The binding site on this bacterial YopX protein domain-containing protein mixes nonpolar side chains with acidic and basic ones across helix, strand and loop. An antibody Fv has to cover the greasy parts while finding partners for the charges and backbone groups it takes out of water. The structures and binding effects described here are all computed, and none has been measured.

Target sequence: MEKIIKHSGEKFKIRHYFDADVKKSIVDPDTGEIYERRLGDIEGIEIYSSTGELLGSFDYVDFENNKLIKKVIGQIY

Starting Fv: VH: EVQLVQSGAEVKKPGESLKISCKGSGYTFTDSRIGWVRQMPGKGLEWMGFIRPKDDRTNYAPSFQGQVTISADKSISTAYLQWSSLKASDTAMYYCARRGSGEDDTLKESWGQGTLVTVSS VL: DIQMTQSPSSLSASVGDRVTITCRASQSILILLAWYQQKPGKAPKLLIYAADDLQSGVPSRFSGSGSGTDFTLTISSLQPEDFATYYCQQLLSLPFTFGQGTKVEIK

The predicted pose of the binder on its target:
């Protein structure tokens, strides 16, 4: 699901992501070993510039929350 | 009025199972994530994970993955936190918390009153 | 994981004092930070969200500032009811970690 948000005369593409069974390579804090950890399901948004550059991913920011999305864009742009 | 009401305090022995509840009212239950927070005696707040009641999707903090189960029953607007085998180190206060969704007061937050779980021989 | 470090761990101040509590993130969290107040035996209460937005019903003596990695909660004129422990929480990426807390005691 995607939408466009305008900020300061620029258009930003907001993509709602919903990733099941996400895994990351991490360092075990107790042993120092590198292993794959299951993070579970992740939901959030991606923000893209008008030229298609990914500006960031945000695991908490609700896709429907235009006020917070604009505040975040103001911090990146 | 949004309310989260948690089940009562529990006194358990190591190895016993437990399922505590968090009932939401005053909002559409499936519209918000329900998060769980642990506070060990005299310690700070620890984020445990959340559930999306809409589709039962869960996420756990790494230290809690595989240690607890978060679930929900949307037919009765209730989220759960469950242990299959309690340890003495599970002794803590457990809070559920809900954050609003959409544009209206999007960080409005409701907390349950807490459930004290005591695990001792 | 993003670590949140609060400073100081505790403080004592007099009624009317200006109190400042800091929170540092191990990496930039932009403005995705919340502040909570917790009184003994009570659930935490949200004070500030998105670094500097005051939650409805919170007294105006509370304010937040900062972006990136360094954040500040300020109580402009400490009141007796402000005896509590204060926590920051980052909300950029999972897991949404809390700071270790700052205990505020009234002299």
């Amino acid at each position: 699901m995607e939408k466009i948000i305008k900020h300061s005369g620029e258009k930003f593409k907001i993509r709602h992501y919903f990733d099941a069974d996400v895994k990351k390579s991490i360092v075990d804090p107790d042993t120092g070993e590198i292993y794959e950890r299951r993070l579970g399901d992740i939901e959030g948004i991606e923000i893209y510039s008008s030229t298609g550059e990914l500006l960031g991913s945000f695991d908490y920011v609700d896709f429907e929350n235009n006020k917070l999305i604009k505040k975040v864009i103001g911090q990146i742009y | 009025e949004v309310q989260l009401v948690q089940s009562g305090a529990e006194v358990k022995k190591p190895g016993e199972s437990l399922k505590i509840s968090c009932k939401g009212s005053g909002y559409t239950f499936t519209d918000s994530r329900i998060g769980w927070v642990r506070q060990m005696p005299g310690k700070g707040l620890e984020w445990m994970g959340f559930i999306r009641p809409k589709d039962d999707r869960t996420n756990y903090a790494p230290s809690f993955q595989g240690q607890v189960t978060i679930s929900a029953d949307k037919s009765i607007s209730t989220a759960y936190l469950q242990w299959s085998s309690l340890k003495a180190s599970d002794t803590a206060m457990y809070y559920c918390a809900r954050r609003g969704s959409g544009e209206d007061d999007t960080l409005k937050e409701s907390w349950g009153q807490g459930t004290l779980v005591t695990v001792s021989s | 994981d993003i670590q949140m470090t609060q400073s100081p761990s505790s403080l004592s101040a007099s009624v009317g004092d200006r109190v400042t509590i800091t929170c540092r993130a191990s990496q930039s969290i932009l403005i995705l930070l919340a502040w909570y107040q917790q009184k003994p035996g009570k659930a935490p209460k949200l004070l500030i969200y998105a670094a500097d937005d005051l939650q409805s019903g919170v007294p105006s003596r509370f304010s937040g500032s900062g972006s990136g990695t360094d954040f500040t909660l300020t109580i402009s004129s400490l009141q007796p009811e402000d005896f509590a422990t204060y926590y920051c929480q980052q909300l950029l990426s999972l897991p949404f970690t809390f700071g270790q807390g700052t205990k505020v005691e009234i002299k």

Numbering is sequential along each chain. Each variant is built on, and compared with, the working design, meaning the best one so far.

## Variant 1: heavy 52

Heavy R52→G, in CDR-H2, is predicted to be tolerated. The arginine lies against target E43 and forms a salt bridge with it, whereas glycine makes no lasting contact. The charge pair therefore seems dispensable here, and the starting design is retained.

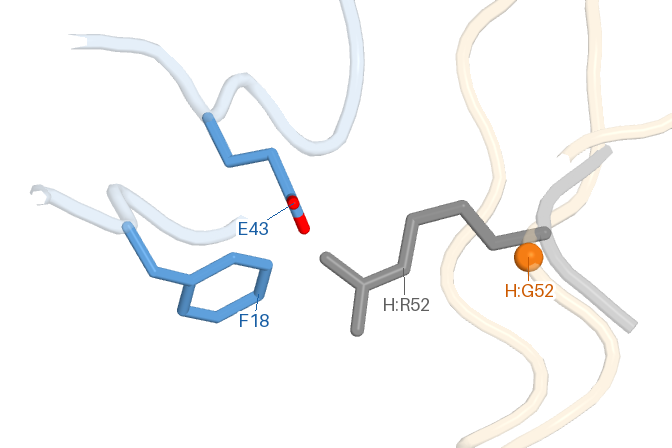
Heavy R52→G is shown near target F18 and E43, with the old side chain in gray, the new in orange and target residues in blue. Only one of the repeated predictions is pictured each time, with dashes for its possible hydrogen bonds; a bond that most other predictions lack is treated as absent in the text.

## Variant 2: heavy 102 and light 31

Heavy G102→I in CDR-H3 with light I31→S in CDR-L1 is predicted to impair binding. The glycine backbone hydrogen-bonds to target D62, and light I31 rests against target K71 and Q75. The variant yields no reliable model of the complex. Added bulk in the heavy loop or lost nonpolar surface in the light loop could be responsible.

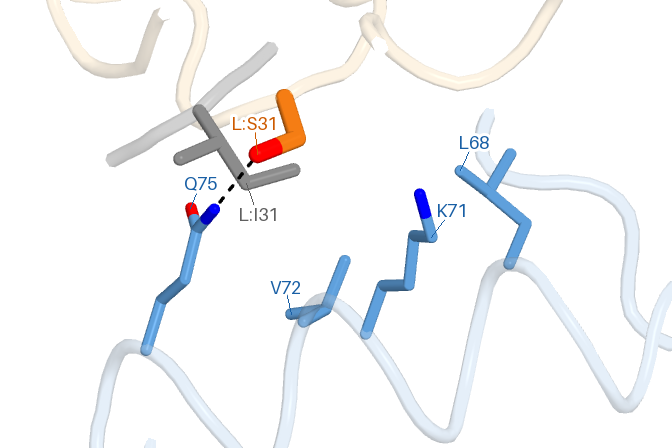
Light I31→S is shown with target L68, K71, V72 and Q75.

## Variant 3: light 53

Light D53→I, in CDR-L2, is a predicted loss. The aspartate forms a salt bridge with target K71, which isoleucine cannot do, and the Fv can no longer be placed with confidence. This suggests that the lysine needs its acidic partner.

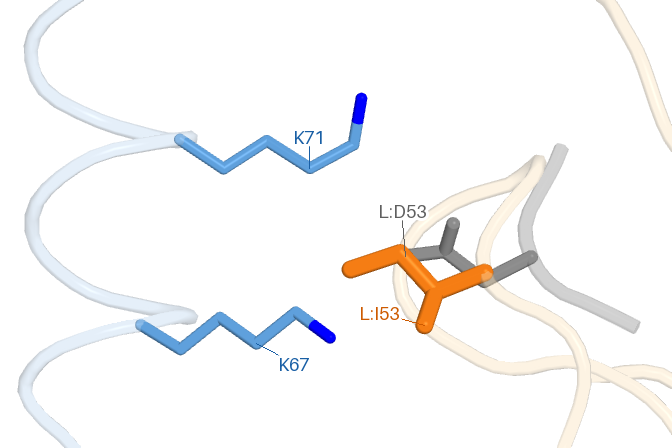
Light D53→I is shown with target K67 and K71.

## Variant 4: heavy 101 and light 52

Heavy S101→A in CDR-H3 with light D52→T in CDR-L2 scores below the working design. The serine only grazes target D62, while light D52 is the other salt-bridge partner of target K71. The binding mode again becomes uncertain. Losing the charge is the likelier cause, although neither mutation is tested alone.

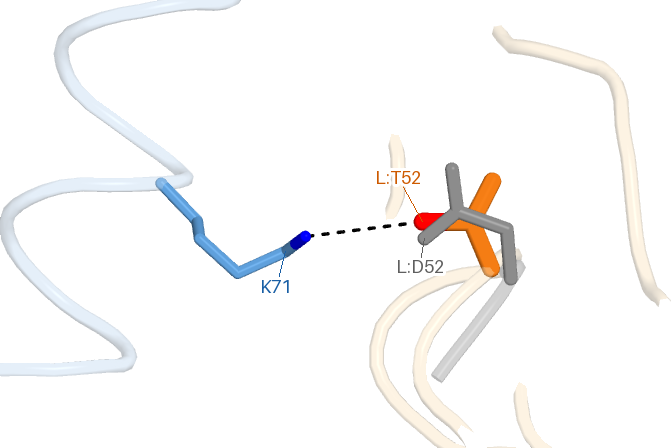
Light D52→T is shown with target K71.

## Variant 5: heavy 52

Heavy R52→S leaves predicted binding about the same. Serine scarcely reaches target E43, so the salt bridge goes. Elsewhere, heavy R57 loses its salt bridge to target D41, and CDR-H3 loses contacts with target D62 and N65. As with glycine, the long basic side chain appears optional, and the working design is unchanged.

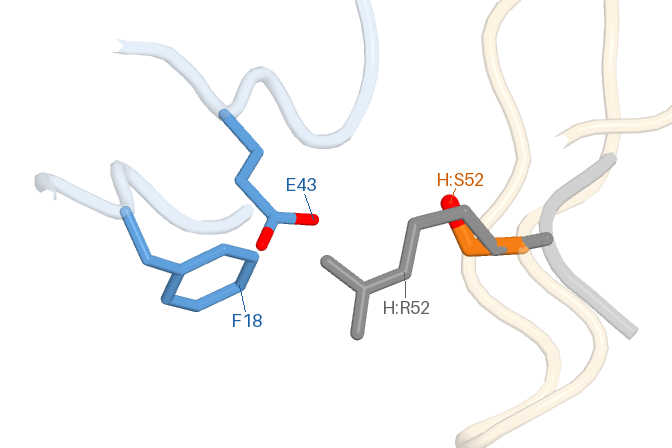
Heavy R52→S is shown with target F18 and E43.

## Variant 6: heavy 57

Heavy R57→G, in CDR-H2, is predicted to improve binding and enters the working design. The arginine packs against target F18 and D41 and pairs with the D41 charge, while glycine only brushes D41.

Its neighbours respond: the heavy T58 backbone gains a hydrogen bond to target D41, heavy R52 trades its E43 salt bridge for a hydrogen bond to the target I42 backbone, and heavy R99 pairs with target E43. A small, flexible residue may let the loop settle better against the target.

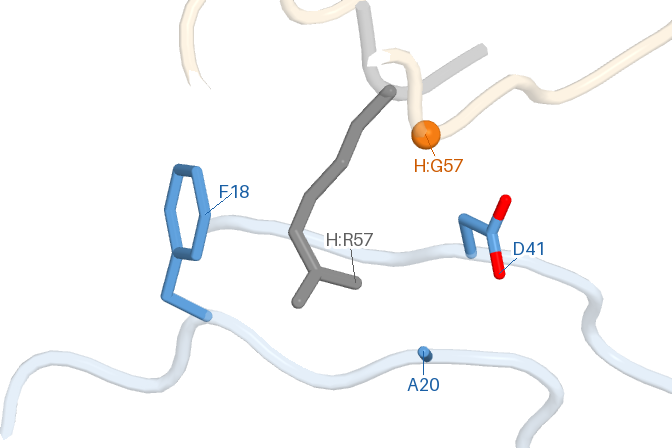
Heavy R57→G is shown with target F18, A20 and D41.

## Variant 7: light 92

Light L92→N, in CDR-L3, is inferior by the score. Both residues make a backbone-to-backbone hydrogen bond with target D59, but only leucine packs against target F58. A polar amide is probably poor cover for that aromatic ring. Heavy R52 and R99 also give up their newly gained contacts, with R52 pairing with target E43 again.

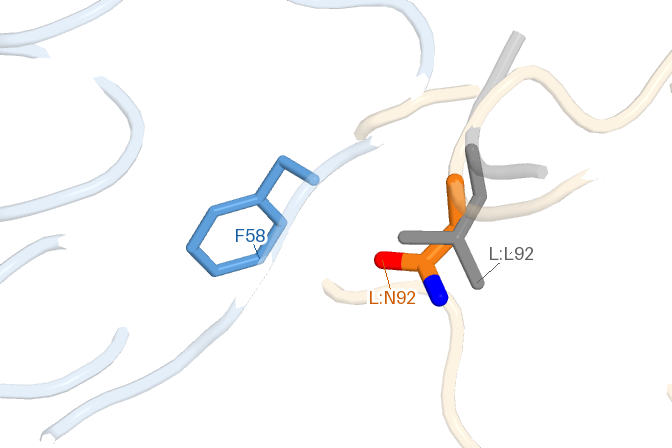
Light L92→N is shown with target F58.

## Variant 8: heavy 58 and light 91

Heavy T58→N in CDR-H2 with light L91→F in CDR-L3 is predicted to be damaging. Asparagine keeps the backbone hydrogen bonds to target D41 and adds a hydrogen bond to target R38. Phenylalanine packs against target Y60, as leucine does.

Nearby, heavy R33 gains packing on target Y60, but heavy R99 loses its bonds to target E43 and the Y60 backbone, and heavy R52 shifts from the target I42 backbone to E43. These mixed changes do not clearly explain the loss.

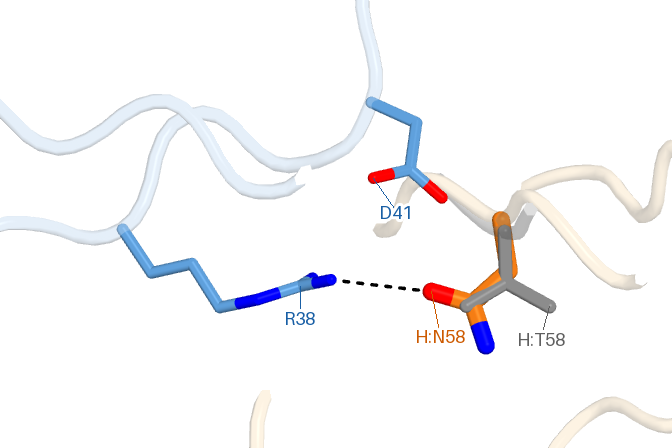
Heavy T58→N is shown with target R38 and D41.

## Variant 9: heavy 59

Heavy N59→A, in CDR-H2, scores below the working design. The asparagine hydrogen-bonds to the backbone of target L39 and D41, which alanine only skims, and heavy R52 and R99 revert as in variant 7. In this setting, nothing seems to compensate for the missing amide.

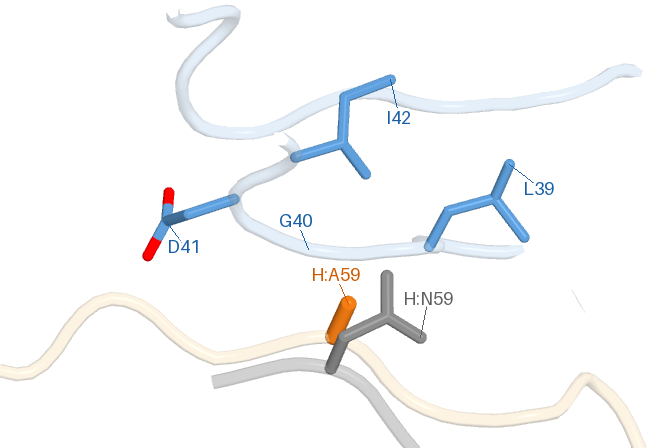
Heavy N59→A is shown with target L39, G40, D41 and I42.

## Variant 10: heavy 99 and light 91

Heavy R99→H in CDR-H3 with light L91→V in CDR-L3 is a large predicted loss. Both original residues pack against target Y60, and the arginine also bonds to its backbone and pairs with target E43. No dependable bound structure emerges. Shortening both side chains may leave the tyrosine poorly enclosed, but their separate effects are unknown.

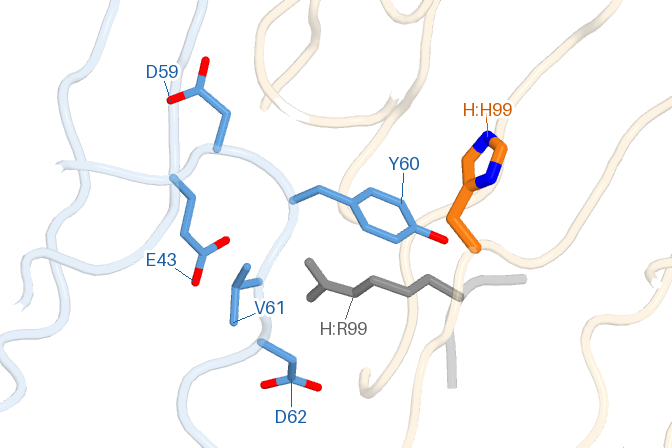
Heavy R99→H is shown with target E43, D59, Y60, V61 and D62.

## Variant 11: light 31

Light I31→D is predicted to impair binding severely. Isoleucine lies against target K71 and Q75, and with aspartate the complex cannot be modelled confidently. An acid beside a lysine can look attractive, but this position probably meets the hydrocarbon stems of those side chains. A carboxylate would be costly to bury there, and light D52 and D53 already supply negative charge.

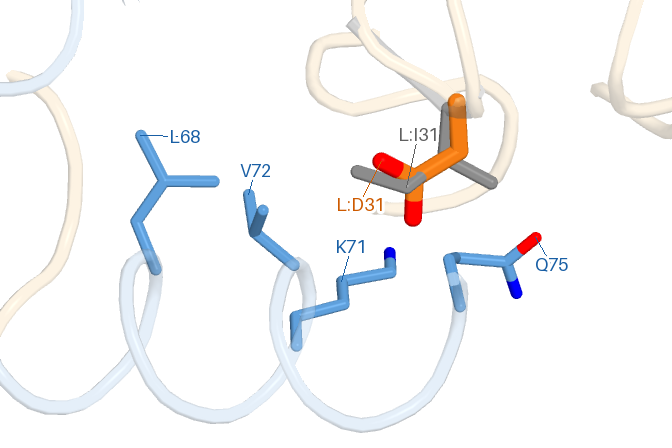
Light I31→D, laid onto the earlier design's pose, is shown with target L68, K71, V72 and Q75.

## Variant 12: light 91 and 96

Light L91→F with light F96→L, both in CDR-L3, is predicted to be advantageous, and the pair is carried forward. Both positions still pack against target Y60, though position 96 no longer touches target D59. Heavy R33 and F50 gain packing on Y60, and heavy R33 pairs with target D62. Heavy R99 loses its bonds to target E43 and Y60, and heavy R52 its bond to target I42.

Light F91 also appears in variant 8, where F96 remains. Exchanging the ring and the leucine may fit the tyrosine better than having rings at both positions, though neither mutation can be credited alone.

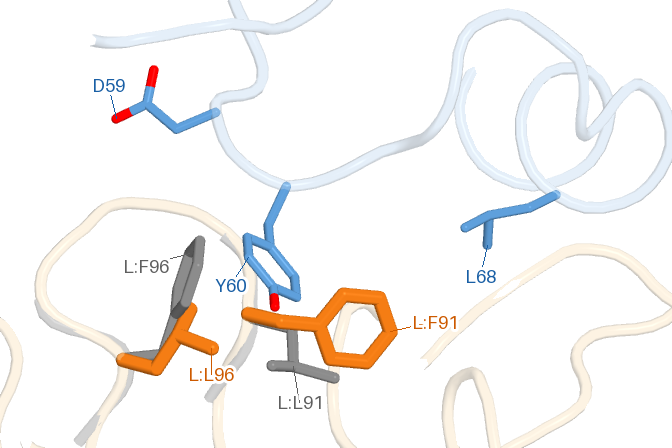
Light F96→L and L91→F are shown with target D59, Y60 and L68.

## Variant 13: heavy 105, light 30 and light 49

Heavy D105→E in CDR-H3, light L30→V in CDR-L1 and light Y49→R in the framework are together neutral by the score, and are not kept. The longer glutamate packs against target K67. Valine holds target Q75 and I76 but loses F58, and arginine gives up the tyrosine's packing on target L68, only grazing K71.

Elsewhere, light S67 engages target Q75 and heavy Q65 meets target R37, while CDR-H2 loses packing on target F18 and E43. The gains and losses may cancel.

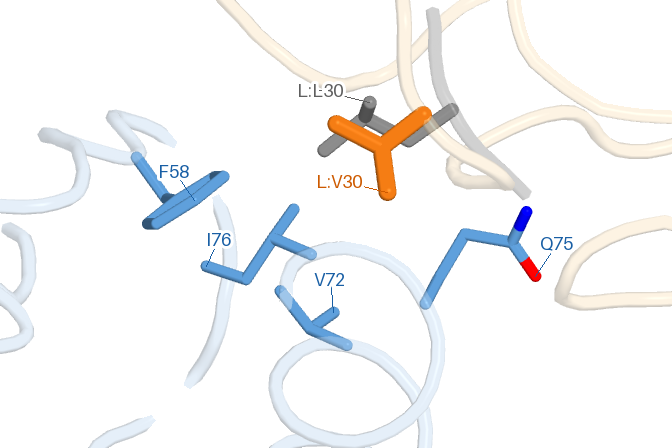
Light L30→V is shown with target F58, V72, Q75 and I76.

## Variant 14: heavy 58, 59 and 101

Heavy T58→N and N59→A in CDR-H2, with heavy S101→K in CDR-H3, give a predicted gain, and all three join the working design. Heavy N58 keeps the backbone pairing with target D41, adds another bond to it and hydrogen-bonds to target R38. Alanine again gives up the bonds to target L39 and D41. Lysine packs against target E64, where serine only brushes D62 and N65. Heavy R52 switches from the charge of target D41 to its backbone, while heavy D55 and R99 lose packing on target F18 and Y60, respectively.

Both CDR-H2 mutations appear in earlier predicted losses, so context seems to matter. The new bonds at position 58 may offset those lost at 59, or the lysine may supply the gain by sitting near an acidic loop.

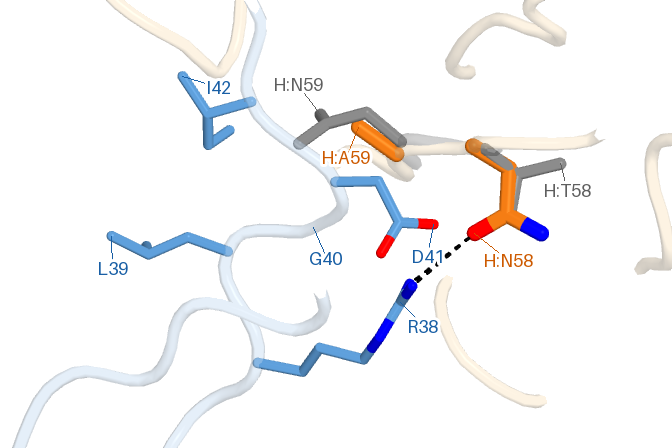
Heavy T58→N and N59→A are shown with target R38, L39, G40, D41 and I42.

## Variant 15: light 93

Light S93→T, in CDR-L3, makes no appreciable difference to predicted binding and is not adopted. Threonine hydrogen-bonds to target D59, which serine hardly contacts. The new bond may be worth little more than the bonds to water it replaces.

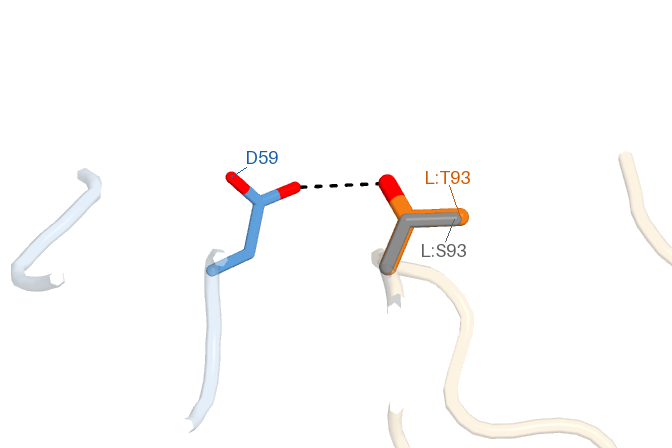
Light S93→T is shown with target D59.

## Variant 16: heavy 58 and light 31

Heavy N58→R with light I31→N scores far below the working design. Arginine keeps the backbone bonds to target D41 but loses the hydrogen bond to target R38 and brings a like charge near it. Heavy R52 also releases the D41 backbone. Light N31 still touches target Q75 but trades packing on K71 for a hydrogen bond to its backbone. Either mutation could be at fault, though every variant with a polar residue at light 31 is a predicted loss.

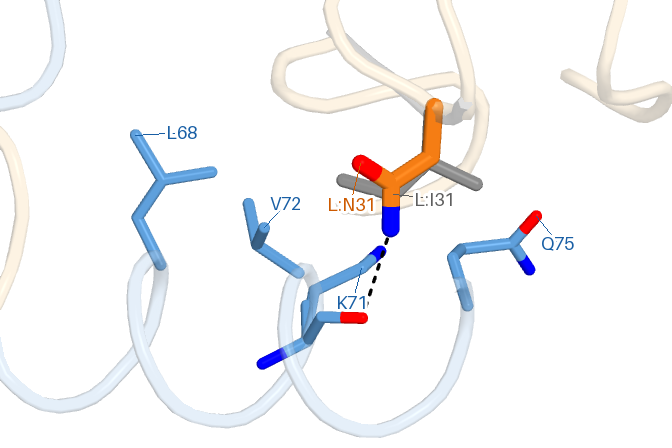
Light I31→N is shown with target L68, K71, V72 and Q75.

## The final design

Variant 14 is the best overall, scoring far above the start with a confidently predicted interface. It carries heavy R57→G, T58→N, N59→A and S101→K, and light L91→F and F96→L.

Final Fv: VH: EVQLVQSGAEVKKPGESLKISCKGSGYTFTDSRIGWVRQMPGKGLEWMGFIRPKDDGNAYAPSFQGQVTISADKSISTAYLQWSSLKASDTAMYYCARRGKGEDDTLKESWGQGTLVTVSS VL: DIQMTQSPSSLSASVGDRVTITCRASQSILILLAWYQQKPGKAPKLLIYAADDLQSGVPSRFSGSGSGTDFTLTISSLQPEDFATYYCQQFLSLPLTFGQGTKVEIK

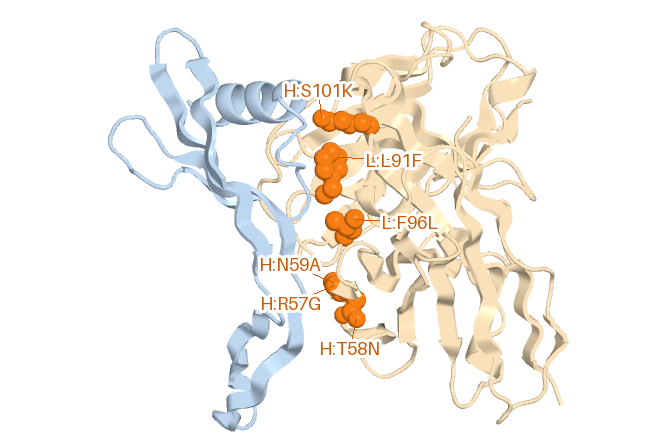
The whole final complex is shown with the target in pale blue, the binder in pale orange and the side chains that differ from the start as orange spheres.

## What the target wants

The predictions favor nonpolar cover for target F58 and the neighbouring helix, supplied by light L30, I31, L32 and L92, with acidic light D52 and D53 meeting target K71. Target Y60 suits a close-fitting surround of light F91, L94 and L96 and heavy R33 and F50, with heavy R33 also pairing with target D62.

Along target R38 to D41, the predictions favor glycine at heavy 57 and backbone hydrogen bonds from heavy 58. Heavy N58, A59 and K101 are supported only as a set. Heavy 52 tolerates small residues in the starting design, and an extra hydrogen bond from light 93 brings no predicted benefit.

The changes to avoid are polar residues at light 31 or 92, removal of the acids facing target K71, and shortening heavy 99 and light 91 together. Heavy A59 on its own is also disfavored, as is heavy R58 combined with light N31.